Designing a minibinder for a Microbulbifer YchJ-like protein

The target is a YchJ-like middle NTF2-like domain-containing protein from Microbulbifer, possibly one domain of a longer chain. Its modelled binding site combines strands bearing aromatic and aliphatic side chains, neighbouring loops and an acidic helical patch.

Target sequence: MSQLCHCCSGKPFAHCCGLYLSGQAYPNTAEALMRSRFSAYVTGNLPYLRKSWHPDTCPDLSADDLNTDWCRLEVVKSKQGLKKSVVEFTAWFRNGDGSGESALHEISLFKLYKKRWVYVEPLSDWP

Starting binder, 71 residues: SALARLMRLVRGRGVPDSIVRMLARRAGFDPSEVVSKRERMSDDELEAFARYIEERVTVVGSRSALVAAEQ

Predicted structure:
């Protein structure tokens, strides 16, 4: 039985974010990149997070930054531009004390950098 | 208030340290310092953190139901 993708697209992992995390392909849209980065957080794929982050904004990540139990993703909307794109999403994580789930809501900026989409930073408002 | 909400979030029982680190980093605080010293951060530091984070984070649990309902 095929595992469904962590990004909640409803597709098998091997035919969704698995293509990107394995290096077989790189996402052509900001939404696809954002979904693959969520899957990278779920699987602890630190090299992929660094690779897909704009070098000017990439923090000094460690394994401790990836200990969140992410469990669900919902893409609210996206605006795909030629050089800038924006994706709005809600991501859920399981609380560490077993008290249920919590949600992170974010509007994320993506830019085309050296011919590939990379994550830049969160935005306060939809542009 | 946003400060009260953030102080509860930072000190909340169910919020993993990795989330606190992420929020601290985005608000311009040292992640390790926030995680290790969250109960001793100054009100000014927490207020700055709260203003940065308030519109981005909804915590589902004992406190987040009101915030989620407003989304």
């Amino acid at each position: 039985m095929s595992q469904l993708c962590h990004c909640c697209s409803g597709k098998p992992f091997a035919h969704c974010c698995g293509l990107y995390l394995s290096g077989q392909a790189y996402p052509n849209t900001a939404e696809a990149l954002m979904r693959s980065r969520f899957s990278a957080y779920v699987t602890g794929n630190l090299p992929y997070l660094r690779k897909s982050w704009h070098p000017d904004t990439c923090p000094d990540l460690s394994a401790d930054d990836l200990n969140t139990d992410w469990c669900r993703l919902e893409v609210v909307k996206s605006k795909q531009g030629l050089k800038k794109s924006v994706v709005e999403f809600t991501a859920w994580f399981r609380n560490g004390d077993g008290s249920g789930e919590s949600a992170l809501h974010e509007i994320s900026l993506f830019k085309l950098y050296k011919k590939r989409w990379v994550y830049v930073e969160p935005l306060s408002d939809w542009p | 208030s946003a400060l009260a909400r953030l102080m509860r979030l930072v000190r909340g029982r169910g919020v993993p340290d990795s989330i606190v680190r992420m929020l601290a980093r985005r608000a311009g605080f040292d992640p390790s310092e926030v995680v290790s010293k969250r109960e001793r951060m100054s009100d000014d530091e927490l207020e700055a953190f709260a203003r940065y984070i308030e519109e981005r984070v909804t915590v589902v649990g004992s406190r987040s139901a009101l915030v989620a309902a407003e989304q």

All structures and binding effects described here are inferred by computation, not observed in experiments.

At the start, the binder's second helix lies across the site, and its strand pairs with the target's backbone at Ala103. Each design is made from the best design so far and compared with it.

1. Problem: Is predicted binding tighter, looser or the same with Arg25His? Solution: About the same. In the binder's second helix, Arg25 rests against target Pro59 and forms a salt bridge with target Asp65. Histidine keeps the proline contact but loses the bridge, suggesting that this charge pair adds little. The starting design stays.

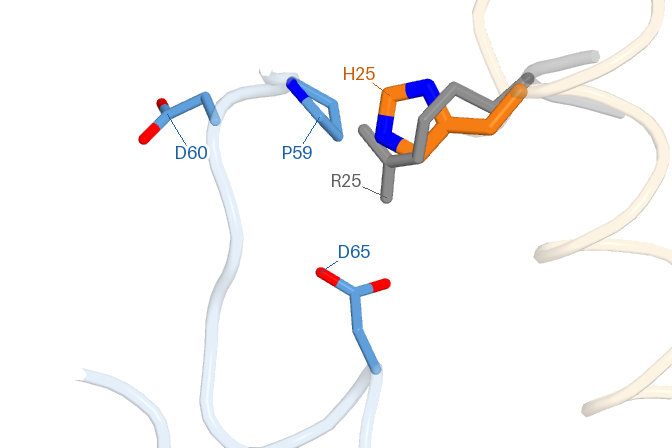
Arg25His beside target Pro59, Asp60 and Asp65, with the old side chain gray, the new one orange and target residues blue. In every panel, a dashed line is a polar contact in that particular model; a bond that most other predictions lack is treated as absent in the text.

2. Problem: Does Arg56Ala favour or disfavour binding in the model? Solution: It does neither. Arg56, in the binder's fourth helix, shares a backbone hydrogen bond with target His105, whereas alanine only grazes target Ala103 and Leu104. Neither the long side chain nor that bond appears essential. The change is not kept.

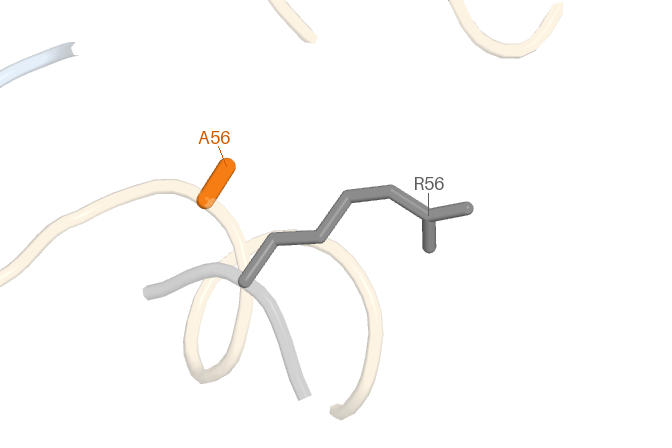
Arg56Ala, with the old binder laid onto the new pose and no target residue near enough to draw.

3. Problem: Could you help me check whether the Arg26Gln version is predicted to be a better binder? Solution: Yes, by a large margin. This second-helix position trades a salt bridge with target Glu106 for a hydrogen bond, while staying against target Pro122. A smaller, neutral side chain may fit this spot more comfortably, even beside an acid. Gln26 is carried forward.

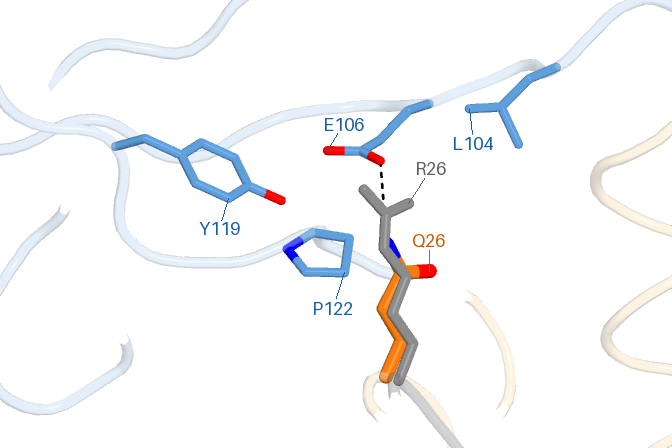
Arg26Gln with target Leu104, Glu106, Tyr119 and Pro122.

4. Problem: Is predicted binding diminished in the Arg13Tyr variant? Solution: No, it is about level. Arg13, in the binder's first helix, only skims target Asn95, Asp97 and Ser99, and tyrosine finds no lasting contact. Elsewhere, binder Val60 settles against target Glu101 and shifts its backbone hydrogen bond from that residue to Ser102. The side chain at 13 seems peripheral, and arginine stays.

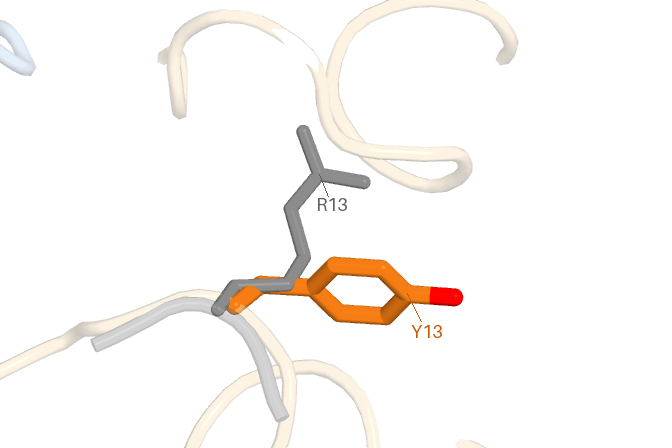
Arg13Tyr, with no target residue near enough to draw.

5. Problem: What is the computed verdict on Val15Leu: tighter, looser or the same? Solution: Tighter. Valine, in the loop before the binder's second helix, has no consistent target partner. The longer leucine reaches target Phe93, and the backbone of binder Arg13 gains a hydrogen bond to target Asn95. Covering more of the aromatic ring with a nonpolar side chain plausibly explains the gain. Leu15 is kept.

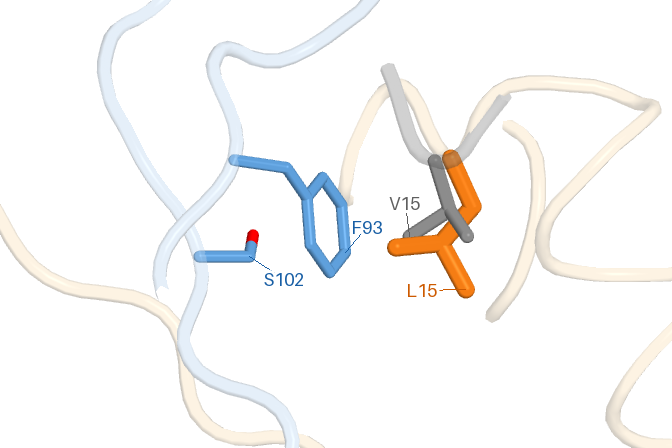
Val15Leu with target Phe93 and Ser102.

6. Problem: Is Val59Pro expected to favour or disfavour binding? Solution: It favours binding in the model. At this position in the binder's strand, both residues make only glancing contact with target Glu101 and Ser102, so the contacts do not explain the result. Proline restricts the backbone and might hold it in a useful shape. Pro59 joins Gln26 and Leu15.

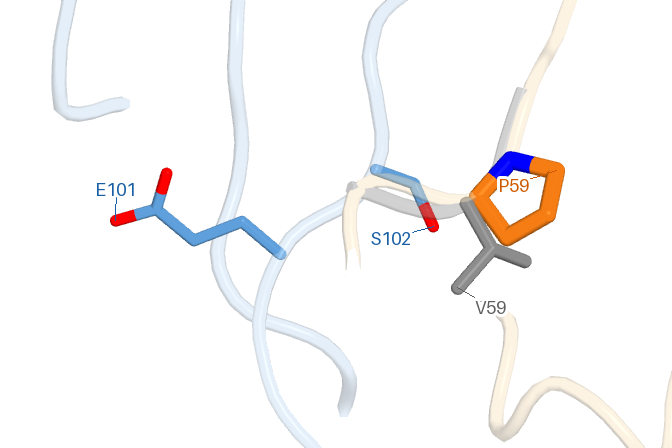
Val59Pro with target Glu101 and Ser102.

7. Problem: Would you expect the Leu15His version to bind better than the best design so far? Solution: No, it is predicted to be poorer. The binder's loop gives up its close fit against target Phe93, with histidine merely brushing that ring, Asn95 and Ser102. A hydrogen bond from binder Ser18 also moves along the target backbone from Asn67 to Thr68. A polar ring probably covers Phe93 less well than leucine, which stays.

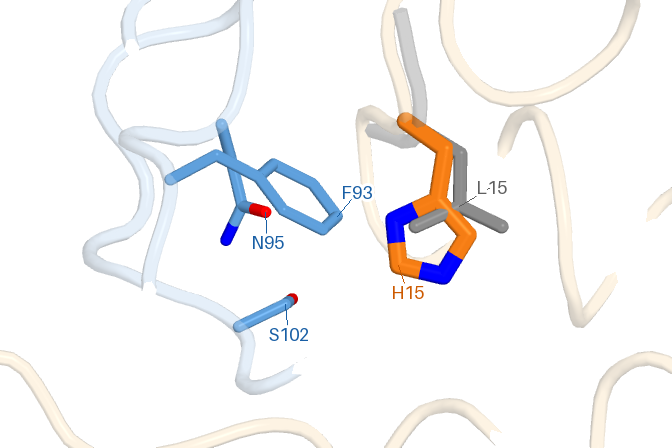
Leu15His with target Phe93, Asn95 and Ser102.

8. Problem: Is modelled binding diminished with Leu15Arg? Solution: Yes, greatly. Arginine loses the loop residue's contact with target Phe93 and only grazes target Ser102, although binder Ser18 gains a hydrogen bond to the backbone of target Thr68. A charged group seems ill suited to this nonpolar patch. Leucine, the only residue tried here that sits firmly against the ring, is retained.

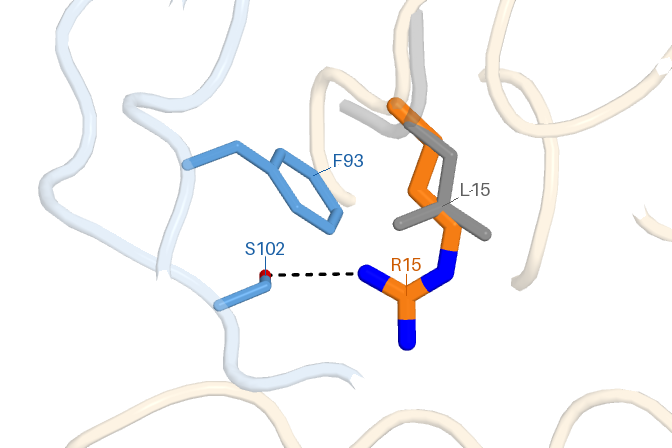
Leu15Arg with target Phe93 and Ser102.

9. Problem: Does Ser18Asp make predicted binding tighter, looser or the same? Solution: Much the same. Ser18, in the binder's second helix, lies against target Asp65 and Asn67 and hydrogen-bonds to Thr68 and the Asn67 backbone. Aspartate preserves these contacts, fits against Thr68 and bonds to its backbone too. Placing a negative charge near Asp65 may offset those additions. Serine stays.

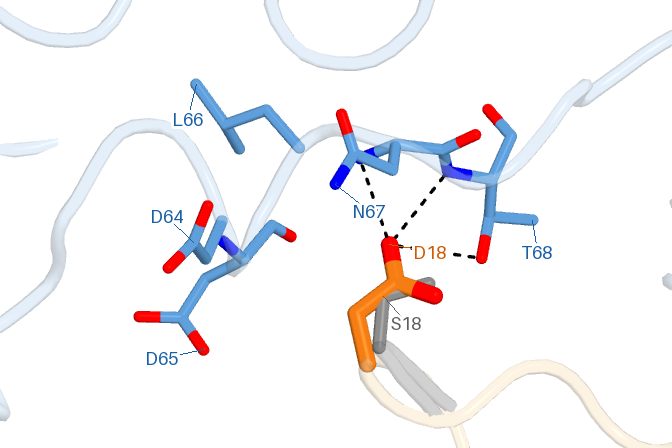
Ser18Asp with target Asp64, Asp65, Leu66, Asn67 and Thr68.

10. Problem: Does Arg21Val favour or disfavour computed binding? Solution: Neither. Arg21, in the binder's second helix, forms a salt bridge with target Asp65, which valine scarcely reaches. Binder Ser18 also stops resting against target Asn67. As at position 25, the bridge looks dispensable, perhaps because water competes for the charges. The change is set aside.

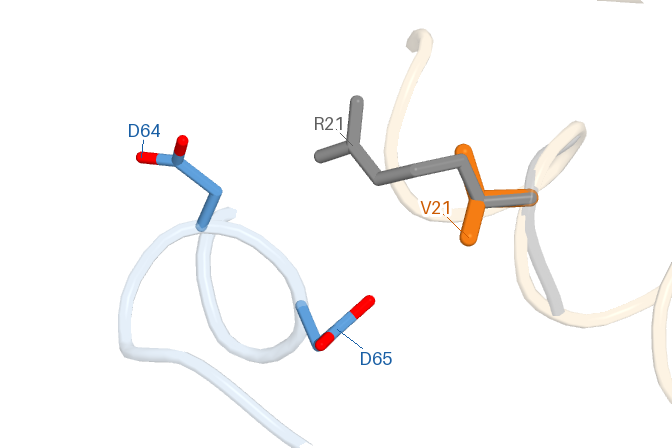
Arg21Val with target Asp64 and Asp65.

11. Problem: Could you check whether the Val57Met version is the better binder in the model? Solution: No, it is predicted to be far poorer. Val57, in the binder's strand, sits against target Phe93. Methionine keeps that contact and extends to target Ala103 and Leu104, while binder Ser18 loses its packing against target Asn67. The wider reach does not help, possibly because the long side chain crowds the interface or supports a strand less well than branched valine. Val57 remains.

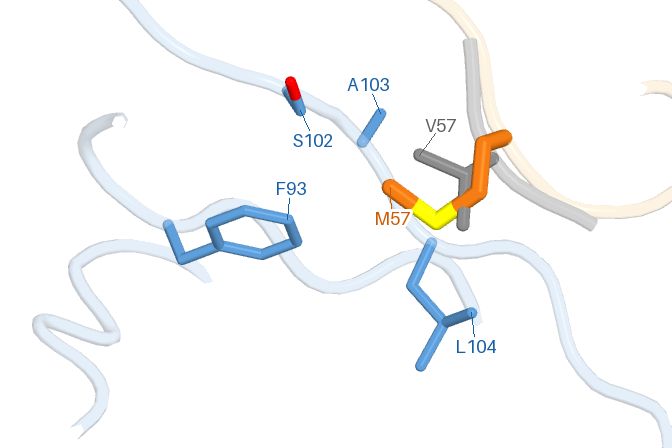
Val57Met with target Phe93, Ser102, Ala103 and Leu104.

12. Problem: Is binding expected to diminish with Ile19Leu? Solution: Yes, predicted binding falls. From the binder's second helix, Ile19 nestles among target Thr68, Trp70 and Phe93. Leucine keeps the aromatic contacts but meets Thr68 through a backbone hydrogen bond instead. Binder Pro16 and Ser18 gain contacts with Thr68, while binder Arg13, Ser18 and Met22 lose interactions with target Asn95, Asn67 and Leu104, respectively. Different branching appears to unsettle the surrounding fit, so isoleucine stays.

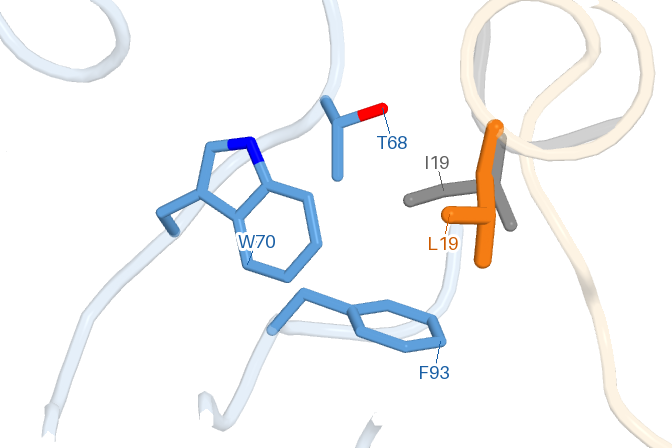
Ile19Leu with target Thr68, Trp70 and Phe93.

13. Problem: What is your verdict on Ile19Arg: tighter, looser or the same? Solution: Looser, by prediction. Arginine still lies against target Trp70 but lets go of Thr68 and Phe93. Binder Pro16 also leaves Phe93, binder Ser18 loses its bond to the target's Asn67 backbone, and binder Arg13 switches its backbone bond from target Asn95 to Ser102. This aromatic patch seems to prefer a compact, nonpolar partner. Ile19 is retained.

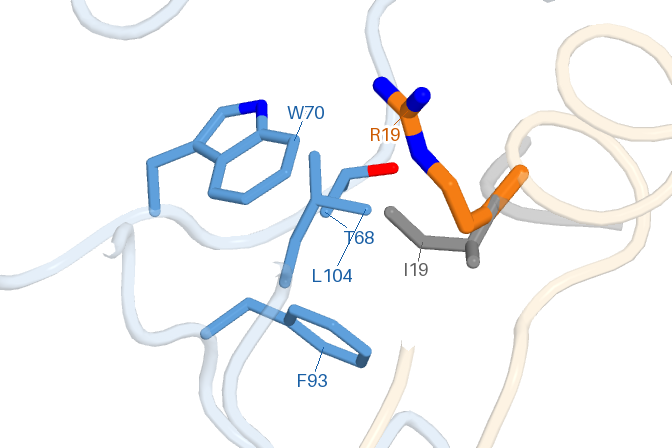
Ile19Arg with target Thr68, Trp70, Phe93 and Leu104.

14. Problem: Does Met22Ile favour or disfavour modelled binding? Solution: It disfavours it. Met22 reaches from the binder's second helix to target Leu104. Isoleucine loses that contact and only skims target Asp65 and Trp70, while binder Ser18 loses its packing against Asp65. Methionine's length and flexibility probably let it span a gap that isoleucine cannot. Met22 stays.

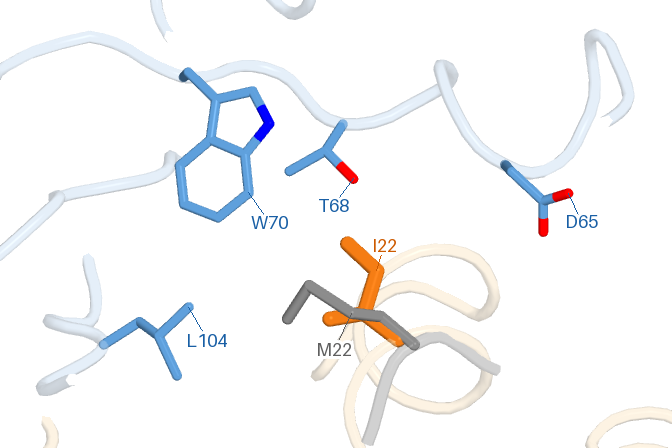
Met22Ile with target Asp65, Thr68, Trp70 and Leu104.

15. Problem: Can you tell me whether the Gln26Asn version is predicted to bind better than the best design so far? Solution: No, they are on par. The shorter amide stays against target Pro122 but loses the hydrogen bond to target Glu106. That bond is therefore unlikely to be the main reason glutamine outdoes arginine. Gln26 remains.

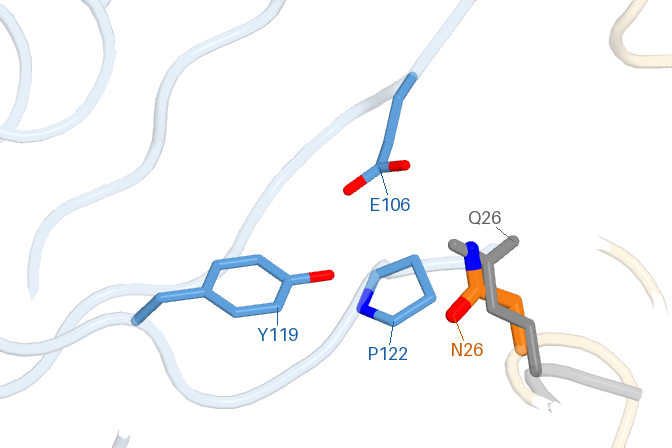
Gln26Asn with target Glu106, Tyr119 and Pro122.

16. Problem: Is computed binding diminished in the Gln26Arg variant? Solution: Yes, it is diminished. Arginine presses against target Glu106, replaces the hydrogen bond with a salt bridge and keeps the target Pro122 contact, while binder Met22 gains contact with target Trp70. The contacts alone do not explain the loss, but it agrees with design 3: confining a long, charged side chain here may cost more than the bridge returns. Glutamine stays.

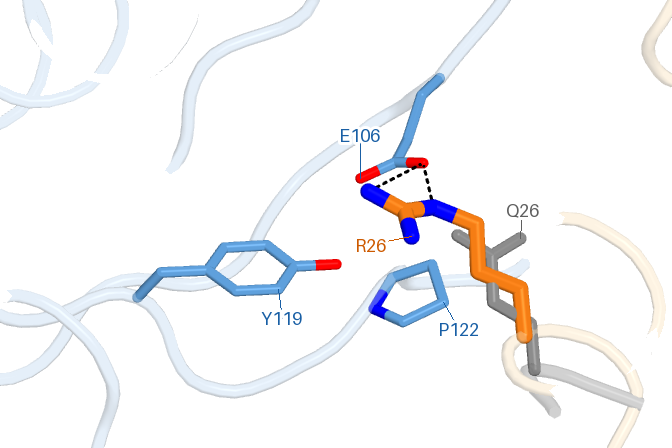
Gln26Arg with target Glu106, Tyr119 and Pro122.

The best design overall is design 6, carrying Val15Leu + Arg26Gln + Val59Pro. It ranks far above the start in predicted binding, and its interface is modelled with confidence.

Final sequence: SALARLMRLVRGRGLPDSIVRMLARQAGFDPSEVVSKRERMSDDELEAFARYIEERVTPVGSRSALVAAEQ

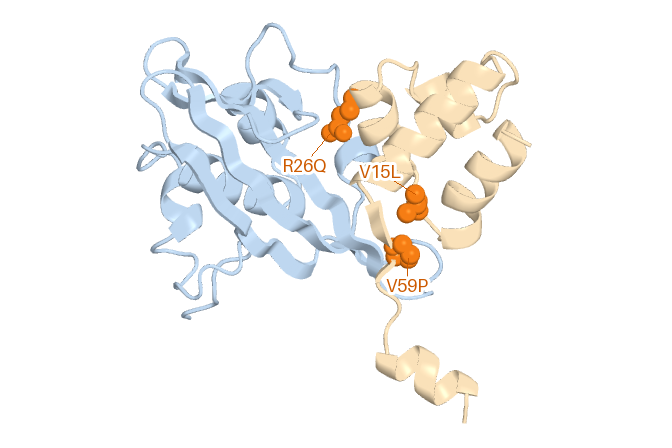
The whole final complex, with the target pale blue, the binder pale orange and the side chains of Val15Leu + Arg26Gln + Val59Pro as orange spheres.

Against this target, the predictions favour a closely fitted nonpolar core. Binder Leu15, Pro16, Ile19 and Val57 gather around target Phe93, with Ile19 also meeting target Thr68 and Trp70, and binder Met22 reaching target Leu104. Alongside, binder Thr58 and Val60 pair with the target backbone at Ala103 and Glu101, and proline is preferred to valine between them. Binder position 26 does best with a neutral amide beside target Pro122. Positions 13, 18, 21, 25 and 56 each tolerate the single change tried.

The predictions argue against valine, histidine or arginine at binder position 15, leucine or arginine at 19, isoleucine at 22, arginine at 26 and methionine at 57. They favour side chains whose length and branching match the site over those that simply add contacts or salt bridges.